# Mutating an antibody against LYR motif-containing protein 9

Target, LYR motif-containing protein 9: MVPIVGLIAKSAVNTPRLLYRYLFRCCDRLPEDAKGHYKHHVRQGFNSHEDETDPERIQQIIKKALEDADWILNKYKVETSS

Starting antibody Fv, with heavy chain (HC) and light chain (LC) each numbered sequentially: VH: QVQLQQPGAELVKPGASVKLSCKASGYTFTDFSMHWVKQRPGRGLEWIGRINTITGIAKYNEKFKSKATLTVDKPSSTAYMQLSSLTSEDSAVYYCARPQYYGVGGDDYWGQGTTVTVSS VL: QAVVTQESALTTSPGETVTLTCRSSTGGVAADYEYNWVQEKPDHLFTGLIGGNDDRMPGVPARFSGSLIGNKAALTITGAQTEDEAIYFCALYYGGVLVFGGGTKLTVL

Predicted structure:
Amino acid sequence: MVPIVGLIAKSAVNTPRLLYRYLFRCCDRLPEDAKGHYKHHVRQGFNSHEDETDPERIQQIIKKALEDADWILNKYKVETSS
Amino acid sequence: QVQLQQPGAELVKPGASVKLSCKASGYTFTDFSMHWVKQRPGRGLEWIGRINTITGIAKYNEKFKSKATLTVDKPSSTAYMQLSSLTSEDSAVYYCARPQYYGVGGDDYWGQGTTVTVSS
Amino acid sequence: QAVVTQESALTTSPGETVTLTCRSSTGGVAADYEYNWVQEKPDHLFTGLIGGNDDRMPGVPARFSGSLIGNKAALTITGAQTEDEAIYFCALYYGGVLVFGGGTKLTVL
């Protein structure tokens, strides 16, 4: 079993800061021709939500982003962790 | 390579307005907001505000709300700051900066600054 | 408004370890506070050193490290060099705004 490189387990991702770090590390595990596209998508998502302050809405955004990341990692046959 | 290009100097008269530019290159402009910072000798750095490059909506330090107006032009990847009703207190170096968010990706870049001199 | 406080000046010698500190008036080190460190060298040369409290920017020498110590943010230079003589600003990001400290002048003799 290859250890997961990175400091953040998916189950611990509950803030925008932890989500950003987690998603970028997910992108680094994608095939080279997909990395740039998905890193751009992550940056766009964070910029578009930069002014969100409602805690419940923030948690909904985090939940959705984690679900989307799981779908993308599965699409590229990349092992996920929790 | 990421660059934020600013004019070097602006000389303006008291009571006038000036519009400072910051042209971004080397990255996708709408991936990050743009920040503006004021520096006067011996007074450190003051955050003026930031503008969201997707929505065009700005947030301001309350001290600068009546002084500064931030805008963007997406097609040219250029951010602007207009300073109104200029006084000698507005003489300073003004930077645009793309600050790093959340410590990932090596995202901090600063322009070299525009020196604004308010003089009659 | 939050006030961010730094030492006004520190002196060290080449090879020594020096720590610069940064404190917020609003309670220091909450999980959603993000402290950043920026170096200013002569002629307005700004270089980002540390983001996200502890993440070193690309190209920044490994002798620079960021941390949270008690209720303060800290920038540590392990084995200071003469070219590290500069002004160091701490910046707190919280609630969509930035607040700069007054800067620390580091002298290396």
């Amino acid at each position: 079993m290859v250890p997961i490189v990175g400091l953040i387990a998916k189950s611990a991702v509950n803030t925008p800061r932890l989500l950003y770090r987690y998603l970028f590390r997910c992108c680094d595990r994608l095939p080279e021709d997909a990395k740039g596209h998905y890193k751009h998508h992550v940056r766009q998502g964070f910029n578009s939500h930069e002014d969100e302050t409602d805690p419940e809405r923030i948690q909904q955004i985090i939940k959705k982003a984690l679900e989307d990341a799981d779908w993308i990692l599965n699409k590229y046959k990349v092992e996920t962790s929790s | 390579q990421v660059q934020l290009q600013q004019p070097g100097a602006e000389l303006v008269k008291p009571g006038a307005s000036v519009k400072l530019s910051c042209k971004a290159s080397g990255y996708t402009f709408t991936d990050f907001s743009m920040h503006w910072v004021k520096q006067r000798p011996g007074r450190g750095l003051e955050w003026i505000g930031r503008i969201n490059t997707i929505t065009g909506i700005a947030k301001y330090n309350e001290k600068f709300k009546s002084k500064a107006t931030l805008t963007v032009d997406k097609p040219s990847s250029t951010a602007y700051m207009q300073l109104s009703s200029l006084t000698s207190e507005d003489s300073a170096v003004y930077y645009c900066a793309r600050p790093q968010y959340y410590g990932v990706g090596g995202d901090d870049y600063w322009g070299q600054g525009t020196t604004v001199t308010v003089s009659s | 408004q939050a006030v961010v406080t730094q030492e006004s000046a520190l002196t060290t010698s080449p090879g020594e370890t020096v720590t610069l500190t940064c404190r917020s008036s609003t309670g220091g080190v909450a999980a959603d506070y993000e402290y950043n460190w920026v170096q200013e060298k002569p002629d307005h040369l700004f270089t980002g050193l540390i983001g996200g409290n502890d993440d070193r920017m690309p190209g920044v020498p490994a002798r620079f490290s960021g941390s949270l110590i008690g209720n303060k943010a800290a920038l540590t230079i392990t084995g200071a060099q003469t070219e590290d003589e500069a002004i160091y600003f701490c910046a707190l990001y919280y609630g969509g705004v930035l607040v700069f400290g007054g800067g620390t002048k580091l002298t290396v003799l």

Every structure and binding outcome here is a prediction from modeled complexes, not a measurement.

1. What happens with HC I to V at position 54, Y to I at 101, G to L at 103 and D to G at 107? In the starting design, our first template, I54 rests against target N47 and S48, Y101 grazes target Y20 and E50, and the other two make no steady contact. Result: predicted binding is much weaker, with no reliable pose. Three mutations fall in CDR-H3, so a reshaped loop is one possible cause.

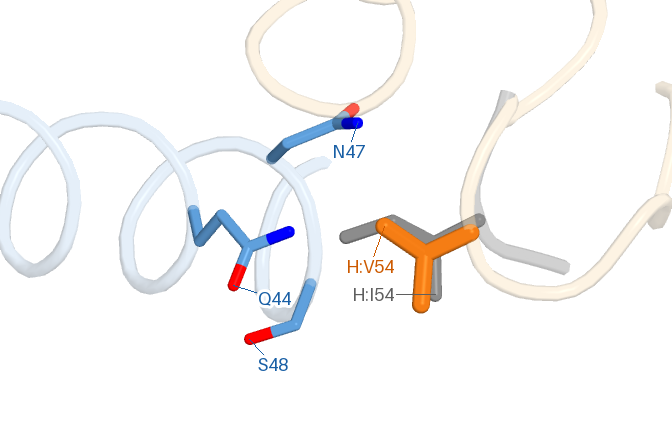
HC I to V at 54 near target Q44, N47 and S48, with the old side chain gray, the new one orange and target residues blue. In every panel, a dashed line is a polar contact in that particular model; the text counts only contacts that most of the models share.

2. How about HC A to V at position 58 and Q to F at 100, with LC E to D at 34? None of the old residues steadily touches the target. Result: this variant is expected to be a stronger binder and becomes the template. LC D34 forms a salt bridge with target R17, HC F100 brushes target Y20, and HC V58 stays out of contact, although its neighbor I57 now meets target D51. The shorter acid may place its charge better, but the three mutations share the credit.

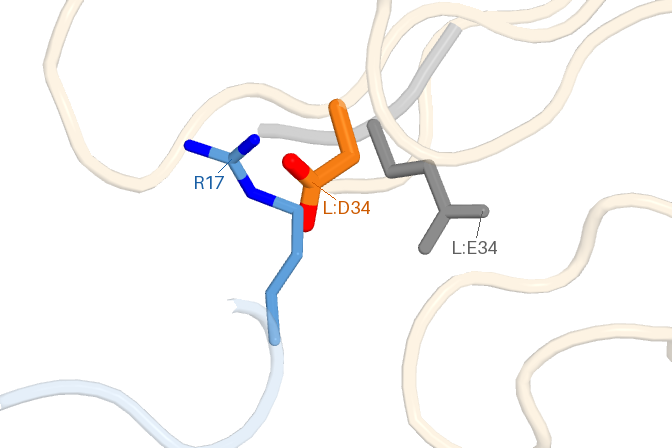
LC E to D at 34 beside target R17.

3. What do HC N to M at position 52, I to L at 54 and Y to N at 101 do alongside LC D to E at 34? HC N52 hydrogen-bonds to target N47 and E50, HC I54 lies against target N47 and S48, HC Y101 contacts target Y20, and LC D34 pairs with target R17. Result: the set is predicted to be severely damaging, and the model finds no convincing pose. Methionine cannot reproduce the amide's hydrogen bonds, which may be part of the reason.

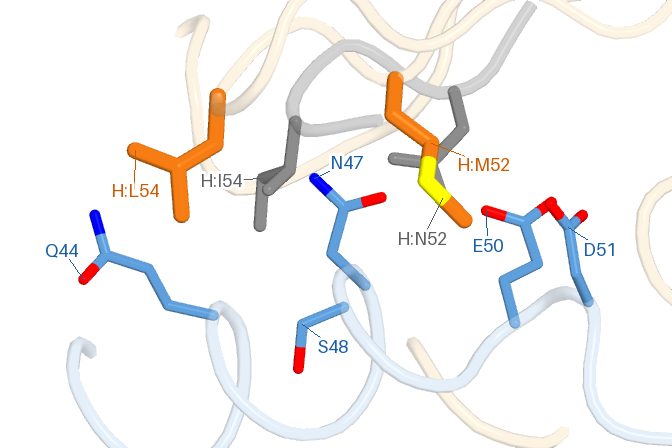
HC N to M at 52 and I to L at 54, with target N47, S48, E50 and D51.

4. What follows from HC F to Q at position 32, S to N at 33 and Y to V at 102, plus LC G to T at 52? HC F32 leans on target R43, S33 hydrogen-bonds to target N47 and E50, and Y102 sits against target F46 and E50. LC G52 skims target R17. Result: a far weaker binder is expected, and its placement is uncertain. Removing two aromatic rings probably costs considerable packing surface.

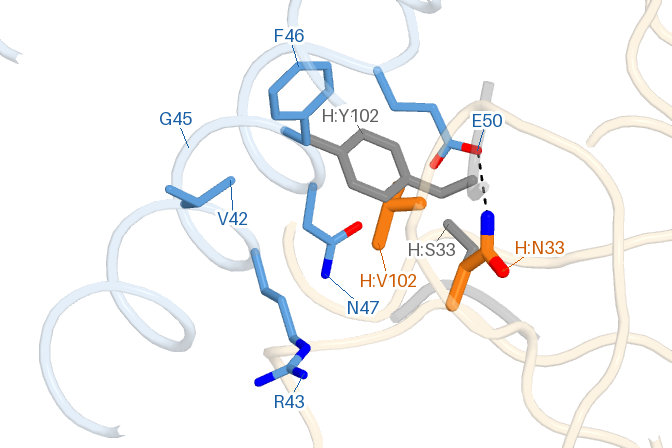
HC Y to V at 102 and S to N at 33, with target R43, F46, N47 and E50.

5. How does the template respond to HC T to H at position 30, Y to K at 102 and V to I at 104, with LC G to A at 52? HC T30 hydrogen-bonds to target Q44 and N47, and HC Y102 contacts target F46 and E50. The other two only graze target R17. Result: predicted binding is much weaker, again without a trustworthy pose. Lysine may be a poor substitute for a ring next to target F46.

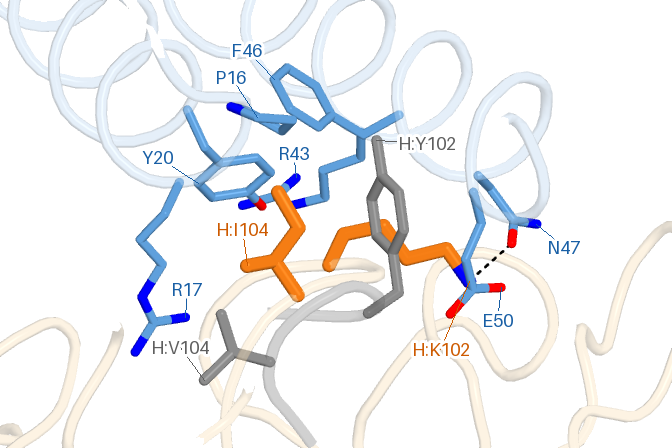
HC Y to K at 102 and V to I at 104, with target R17, Y20, F46 and E50.

6. What about HC D to S at position 31, R to G at 50, I to V at 57 and K to R at 59? D31 hydrogen-bonds to target H40 and Q44 and lies against target R43. R50 forms salt bridges with target E50 and D51, while I57 and, faintly, K59 touch target D51. Result: the combination is predicted to be highly damaging, and no pose is dependable. Glycine leaves the two target acids without their positive partner, a plausible cost.

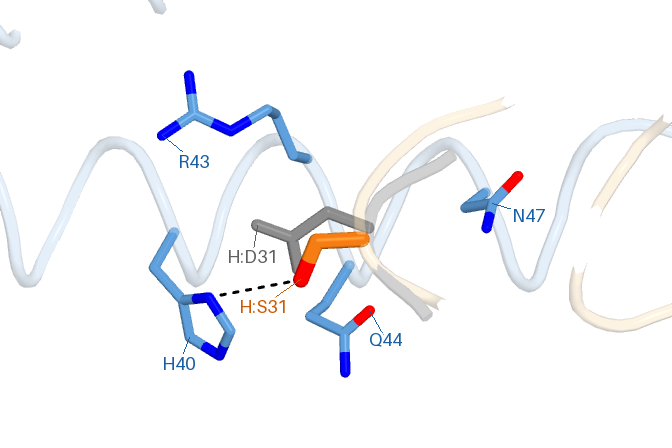
HC D to S at 31 near target H40, R43 and Q44.

7. What comes of HC S to T at position 33, R to K at 50, Y to F at 101 and Y to L at 102? S33 bonds to target N47 and E50, R50 to target E50 and D51, Y101 contacts target Y20, and Y102 contacts target F46 and E50. Result: this is expected to be a much weaker binder. HC F101 still meets target Y20, but T33 keeps only target N47, K50 only target E50, and L102 only target F46. HC N52 also loses its bond to target E50. Together, these modest substitutions seem to unravel the network around the target's acids.

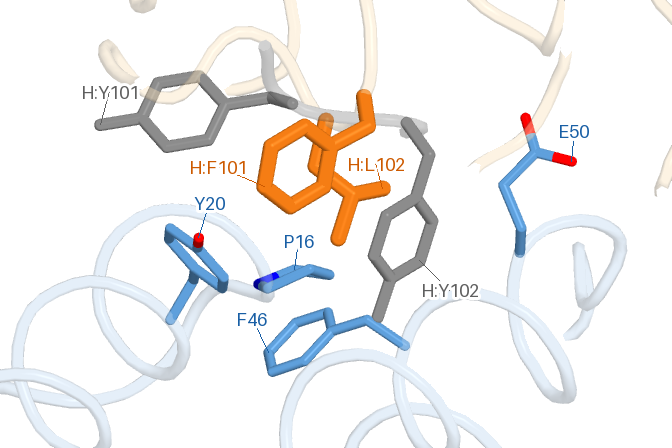
HC Y to L at 102 and Y to F at 101 near target P16, Y20, F46 and E50, with the old binder overlaid on the new pose.

8. Where do HC D to E at position 31, S to P at 33 and R to N at 50 lead, together with LC N to H at 53? The HC residues bond to target H40 and Q44, N47 and E50, and E50 and D51, respectively. LC N53 brushes target R17. Result: predicted binding is far weaker, and the complex cannot be placed reliably. Proline lacks serine's hydroxyl and asparagine lacks arginine's charge, so target E50 probably loses two partners.

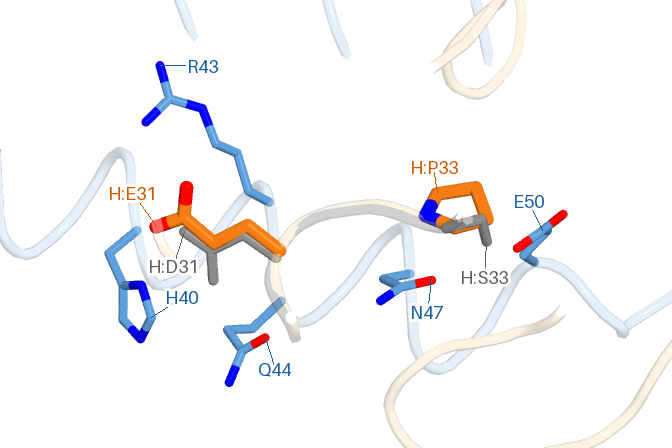
HC D to E at 31 and S to P at 33, with target H40, Q44, N47 and E50.

9. What is the effect of HC F to R at position 32 with LC D to N at 54? HC F32 packs against target R43, and LC D54 forms a salt bridge with target R21. Result: the pair is predicted to be damaging. HC R32 puts a positive charge close to target R43, while neutral LC N54 only skims target R17 and R21. Both repulsion and the lost charge pair are likely contributors.

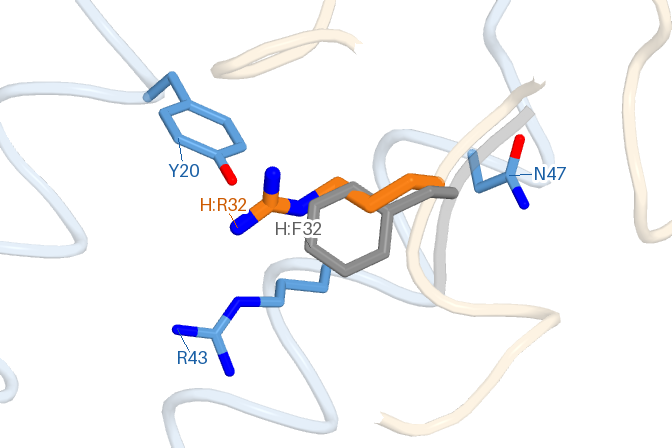
HC F to R at 32 near target Y20, R43 and N47.

10. What if HC F to R at position 32 comes with HC N to D at 52 and LC D to T at 34? The old residues contact target R43, N47 and E50, and R17, respectively. Result: a much weaker binder is expected, with no credible pose. HC D52 would set an acid beside target E50, and LC T34 cannot form a salt bridge, which may compound the repulsion seen for HC R32.

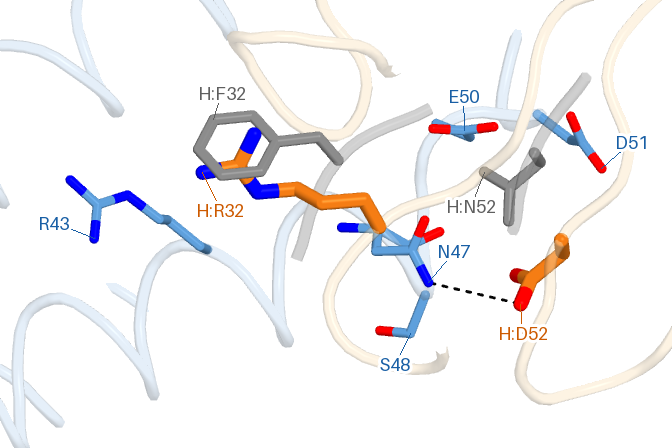
HC N to D at 52 and F to R at 32, with target R43, N47, E50 and D51.

11. How do LC A to K at position 31, Y to F at 35, N to T at 53 and G to L at 96 fare? A31 and N53 graze target R17, and the others have no steady contact. Result: predicted binding is stronger, so all four enter the template. LC K31 hydrogen-bonds to target N14 and lies against target T15, and LC L96 reaches target D51. LC T53 still grazes target R17, and LC F35 makes no contact. HC V104 gains target Y20 and F24, and HC D107 bonds to target Y20 as HC Y101 leaves it. A broader footprint may explain the gain.

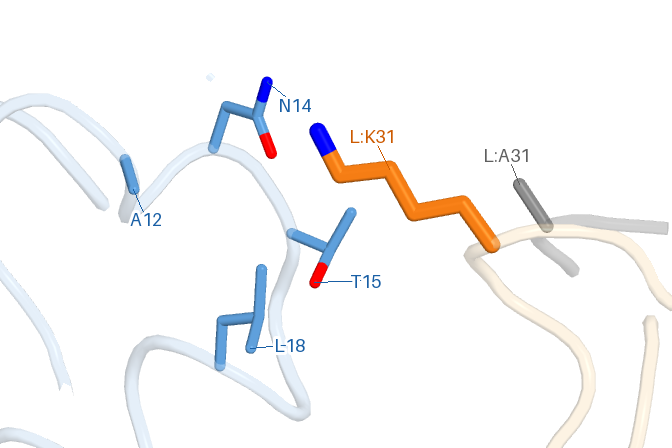
LC A to K at 31 near target A12, N14, T15 and L18.

12. What changes with HC D to N at position 31 and G to Q at 105, plus LC D to W at 55? HC D31 engages target H40, R43 and Q44, HC G105 brushes target F24 and R43, and LC D55 pairs with target R21. Result: the variant is expected to be a weaker binder. HC N31 keeps the same contacts, but HC Q105 makes none, LC W55 merely rests on target R21, and HC D107 loses its bond to target Y20. Removing two acids near target arginines may be the cost.

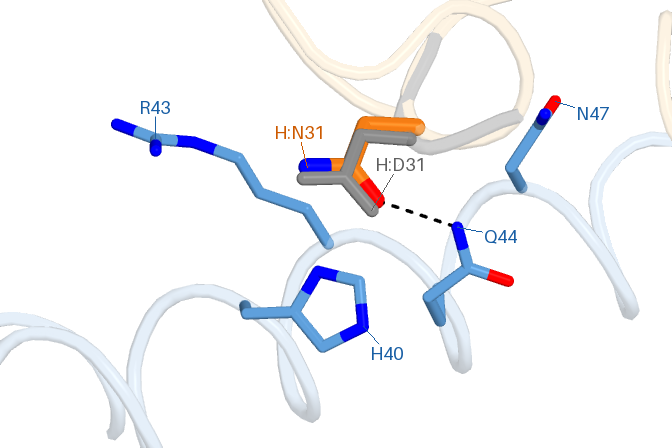
HC D to N at 31 beside target H40, R43 and Q44.

13. And HC Y to R at position 101 with LC Y to Q at 33? In this template, HC Y101 hydrogen-bonds to target E50, while LC Y33 has no steady contact. Result: the pair is predicted to be advantageous and is carried forward. Neither new residue steadily touches the target, so direct contacts do not explain the gain.

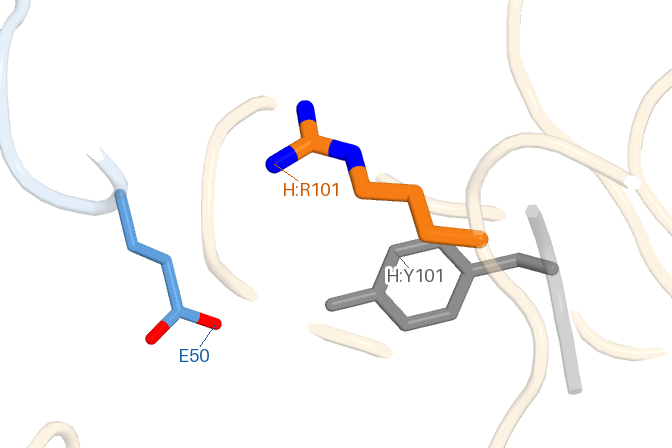
HC Y to R at 101, shown with target E50.

14. What does HC N to T at position 52 bring, along with LC T to S at 53 and D to W at 54? HC N52 bonds to target N47 and E50, LC T53 now hydrogen-bonds to target R17, and LC D54 pairs with target R21. Result: predicted binding is much weaker, and no pose is reliable. Threonine may be too short for the HC bonds, and tryptophan gives up the LC charge pair.

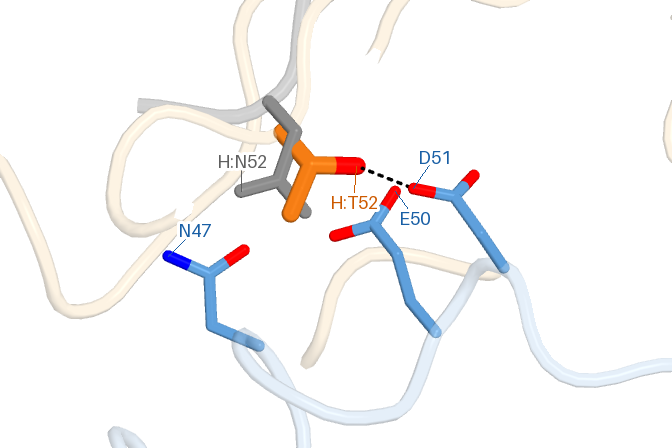
HC N to T at 52 near target N47, E50 and D51.

15. What happens with HC T to L at position 53 and Y to F at 102, plus LC T to S at 53? HC T53 hydrogen-bonds to target N47, and LC T53 to target R17. HC Y102 nestles among target P16, R17, Y20 and F46. Result: a weaker binder is expected. HC F102 keeps all four neighbors and HC I54 gains target Q44, but HC L53 loses contact and LC S53 only grazes target R17 and R21. The two missing hydrogen bonds are the likeliest explanation.

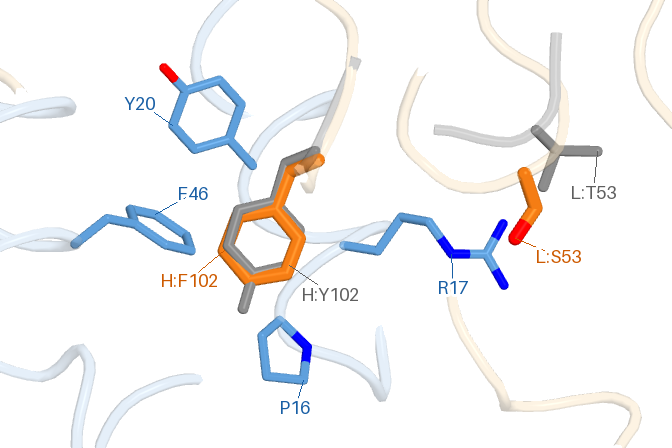
HC Y to F at 102 and LC T to S at 53, with target P16, R17, Y20 and F46.

16. How about HC D to T at position 31, T to R at 55 and Y to M at 102? D31 bonds to target H40 and Q44, T55 skims target D51, and Y102 contacts target P16, R17, Y20 and F46. Result: these mutations are predicted to be very damaging. HC R55 gains a hydrogen bond to the backbone of target S48. However, HC T31 only packs against target R43 and Q44, HC T30 loses its backbone bond to target Q44, and HC M102 misses target R17. The losses apparently outweigh the new bond.

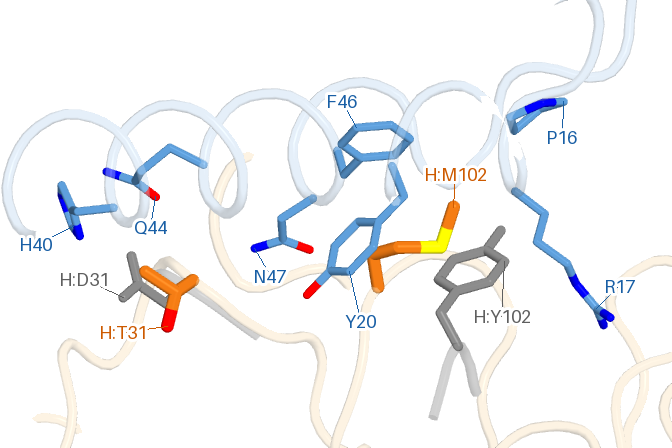
HC Y to M at 102 and D to T at 31 near target Y20, H40, Q44 and F46, with the old binder overlaid on the new pose.

17. What follows when HC Y to F at position 102 joins HC V to T at 104 and LC D to M at 54? HC Y102 has the same four neighbors, HC V104 lies against target Y20 and R21, and LC D54 pairs with target R21. Result: predicted binding is far weaker. HC T104 and LC M54 make no steady contact, HC F102 loses target R17, and LC L96 leaves target D51, though HC R101 picks up target Y20. Losing both partners of target R21 probably matters.

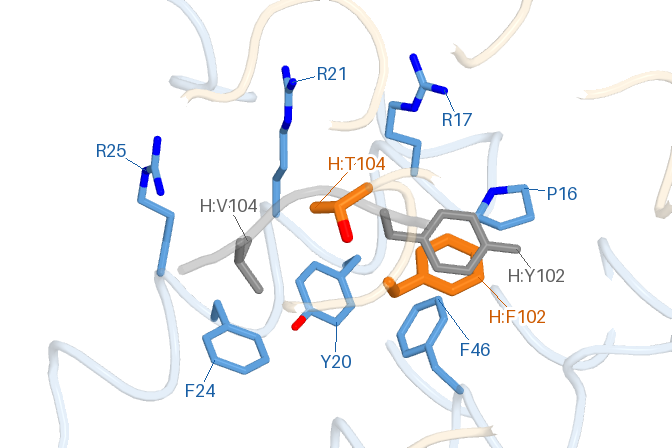
HC Y to F at 102 and V to T at 104, with target R17, Y20, R21 and F46.

18. What do HC D to E at position 31, F to I at 32, T to I at 53 and I to L at 57 do? D31 bonds to target H40 and Q44, F32 leans on target R43, T53 bonds to target N47, and I57 touches target D51. Result: this is expected to be a much weaker binder. HC L57 keeps its contact and S33 gains a bond to target N47. But HC E31 retains only a backbone bond to target Q44, which T30 loses, while I32 just brushes target N47 and I53 makes no contact. CDR-H1 seems to need shape as well as charge.

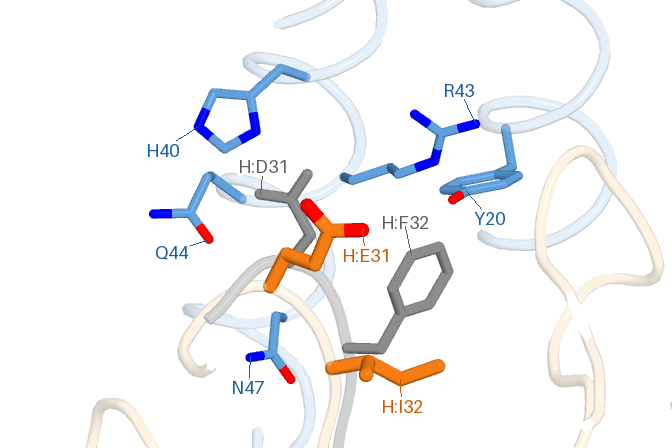
HC D to E at 31 and F to I at 32, with target H40, R43, Q44 and N47.

The best design is variant 13, which also carries the mutations of variants 2 and 11. Its modeled interface is confident, and its predicted binding is much stronger than at the start.

Final sequence: VH: QVQLQQPGAELVKPGASVKLSCKASGYTFTDFSMHWVKQRPGRGLEWIGRINTITGIVKYNEKFKSKATLTVDKPSSTAYMQLSSLTSEDSAVYYCARPFRYGVGGDDYWGQGTTVTVSS VL: QAVVTQESALTTSPGETVTLTCRSSTGGVAKDQDFNWVQEKPDHLFTGLIGGTDDRMPGVPARFSGSLIGNKAALTITGAQTEDEAIYFCALYYGLVLVFGGGTKLTVL

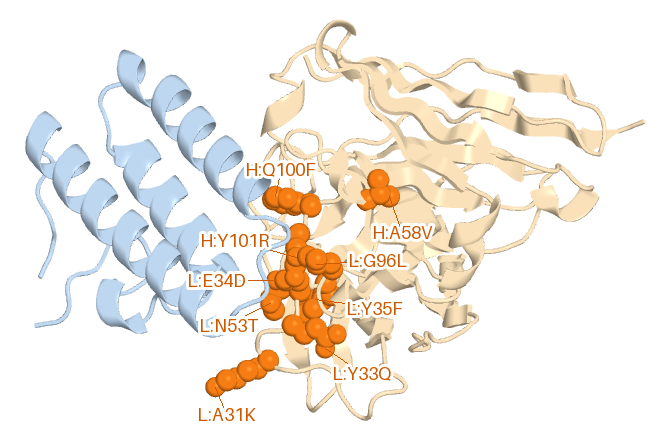
The whole final complex, with the target pale blue, the binder pale orange and side chains that differ from the start as orange spheres.

So what does this target want? Mutations always came in groups, so the lessons for single positions are inferences. The predictions favor matching its charged patches: aspartates at LC 34, LC 54 and HC 107 for target R17, R21 and R43, and arginine at HC 50 to span target E50 and D51. They favor short polar side chains at HC T30, D31, S33, N52 and T53 to hydrogen-bond with target H40, Q44, N47 and E50, plus LC T53 for target R17.

For packing, the models prefer rings at HC F32, against target R43, and HC Y102, among target P16, R17, Y20 and F46. Aliphatic side chains suit HC V104 by target Y20 and R21, HC I54 by target N47 and S48, and HC I57 and LC L96 by target D51.

The predictions argue against placing like charges together, neutralizing the acids that face target arginines, removing those two rings, or disturbing the HC hydrogen-bond network, even with similar residues. The predicted gains come from mutating positions with little or no contact, or the shifting contact of HC 101, while leaving that core intact.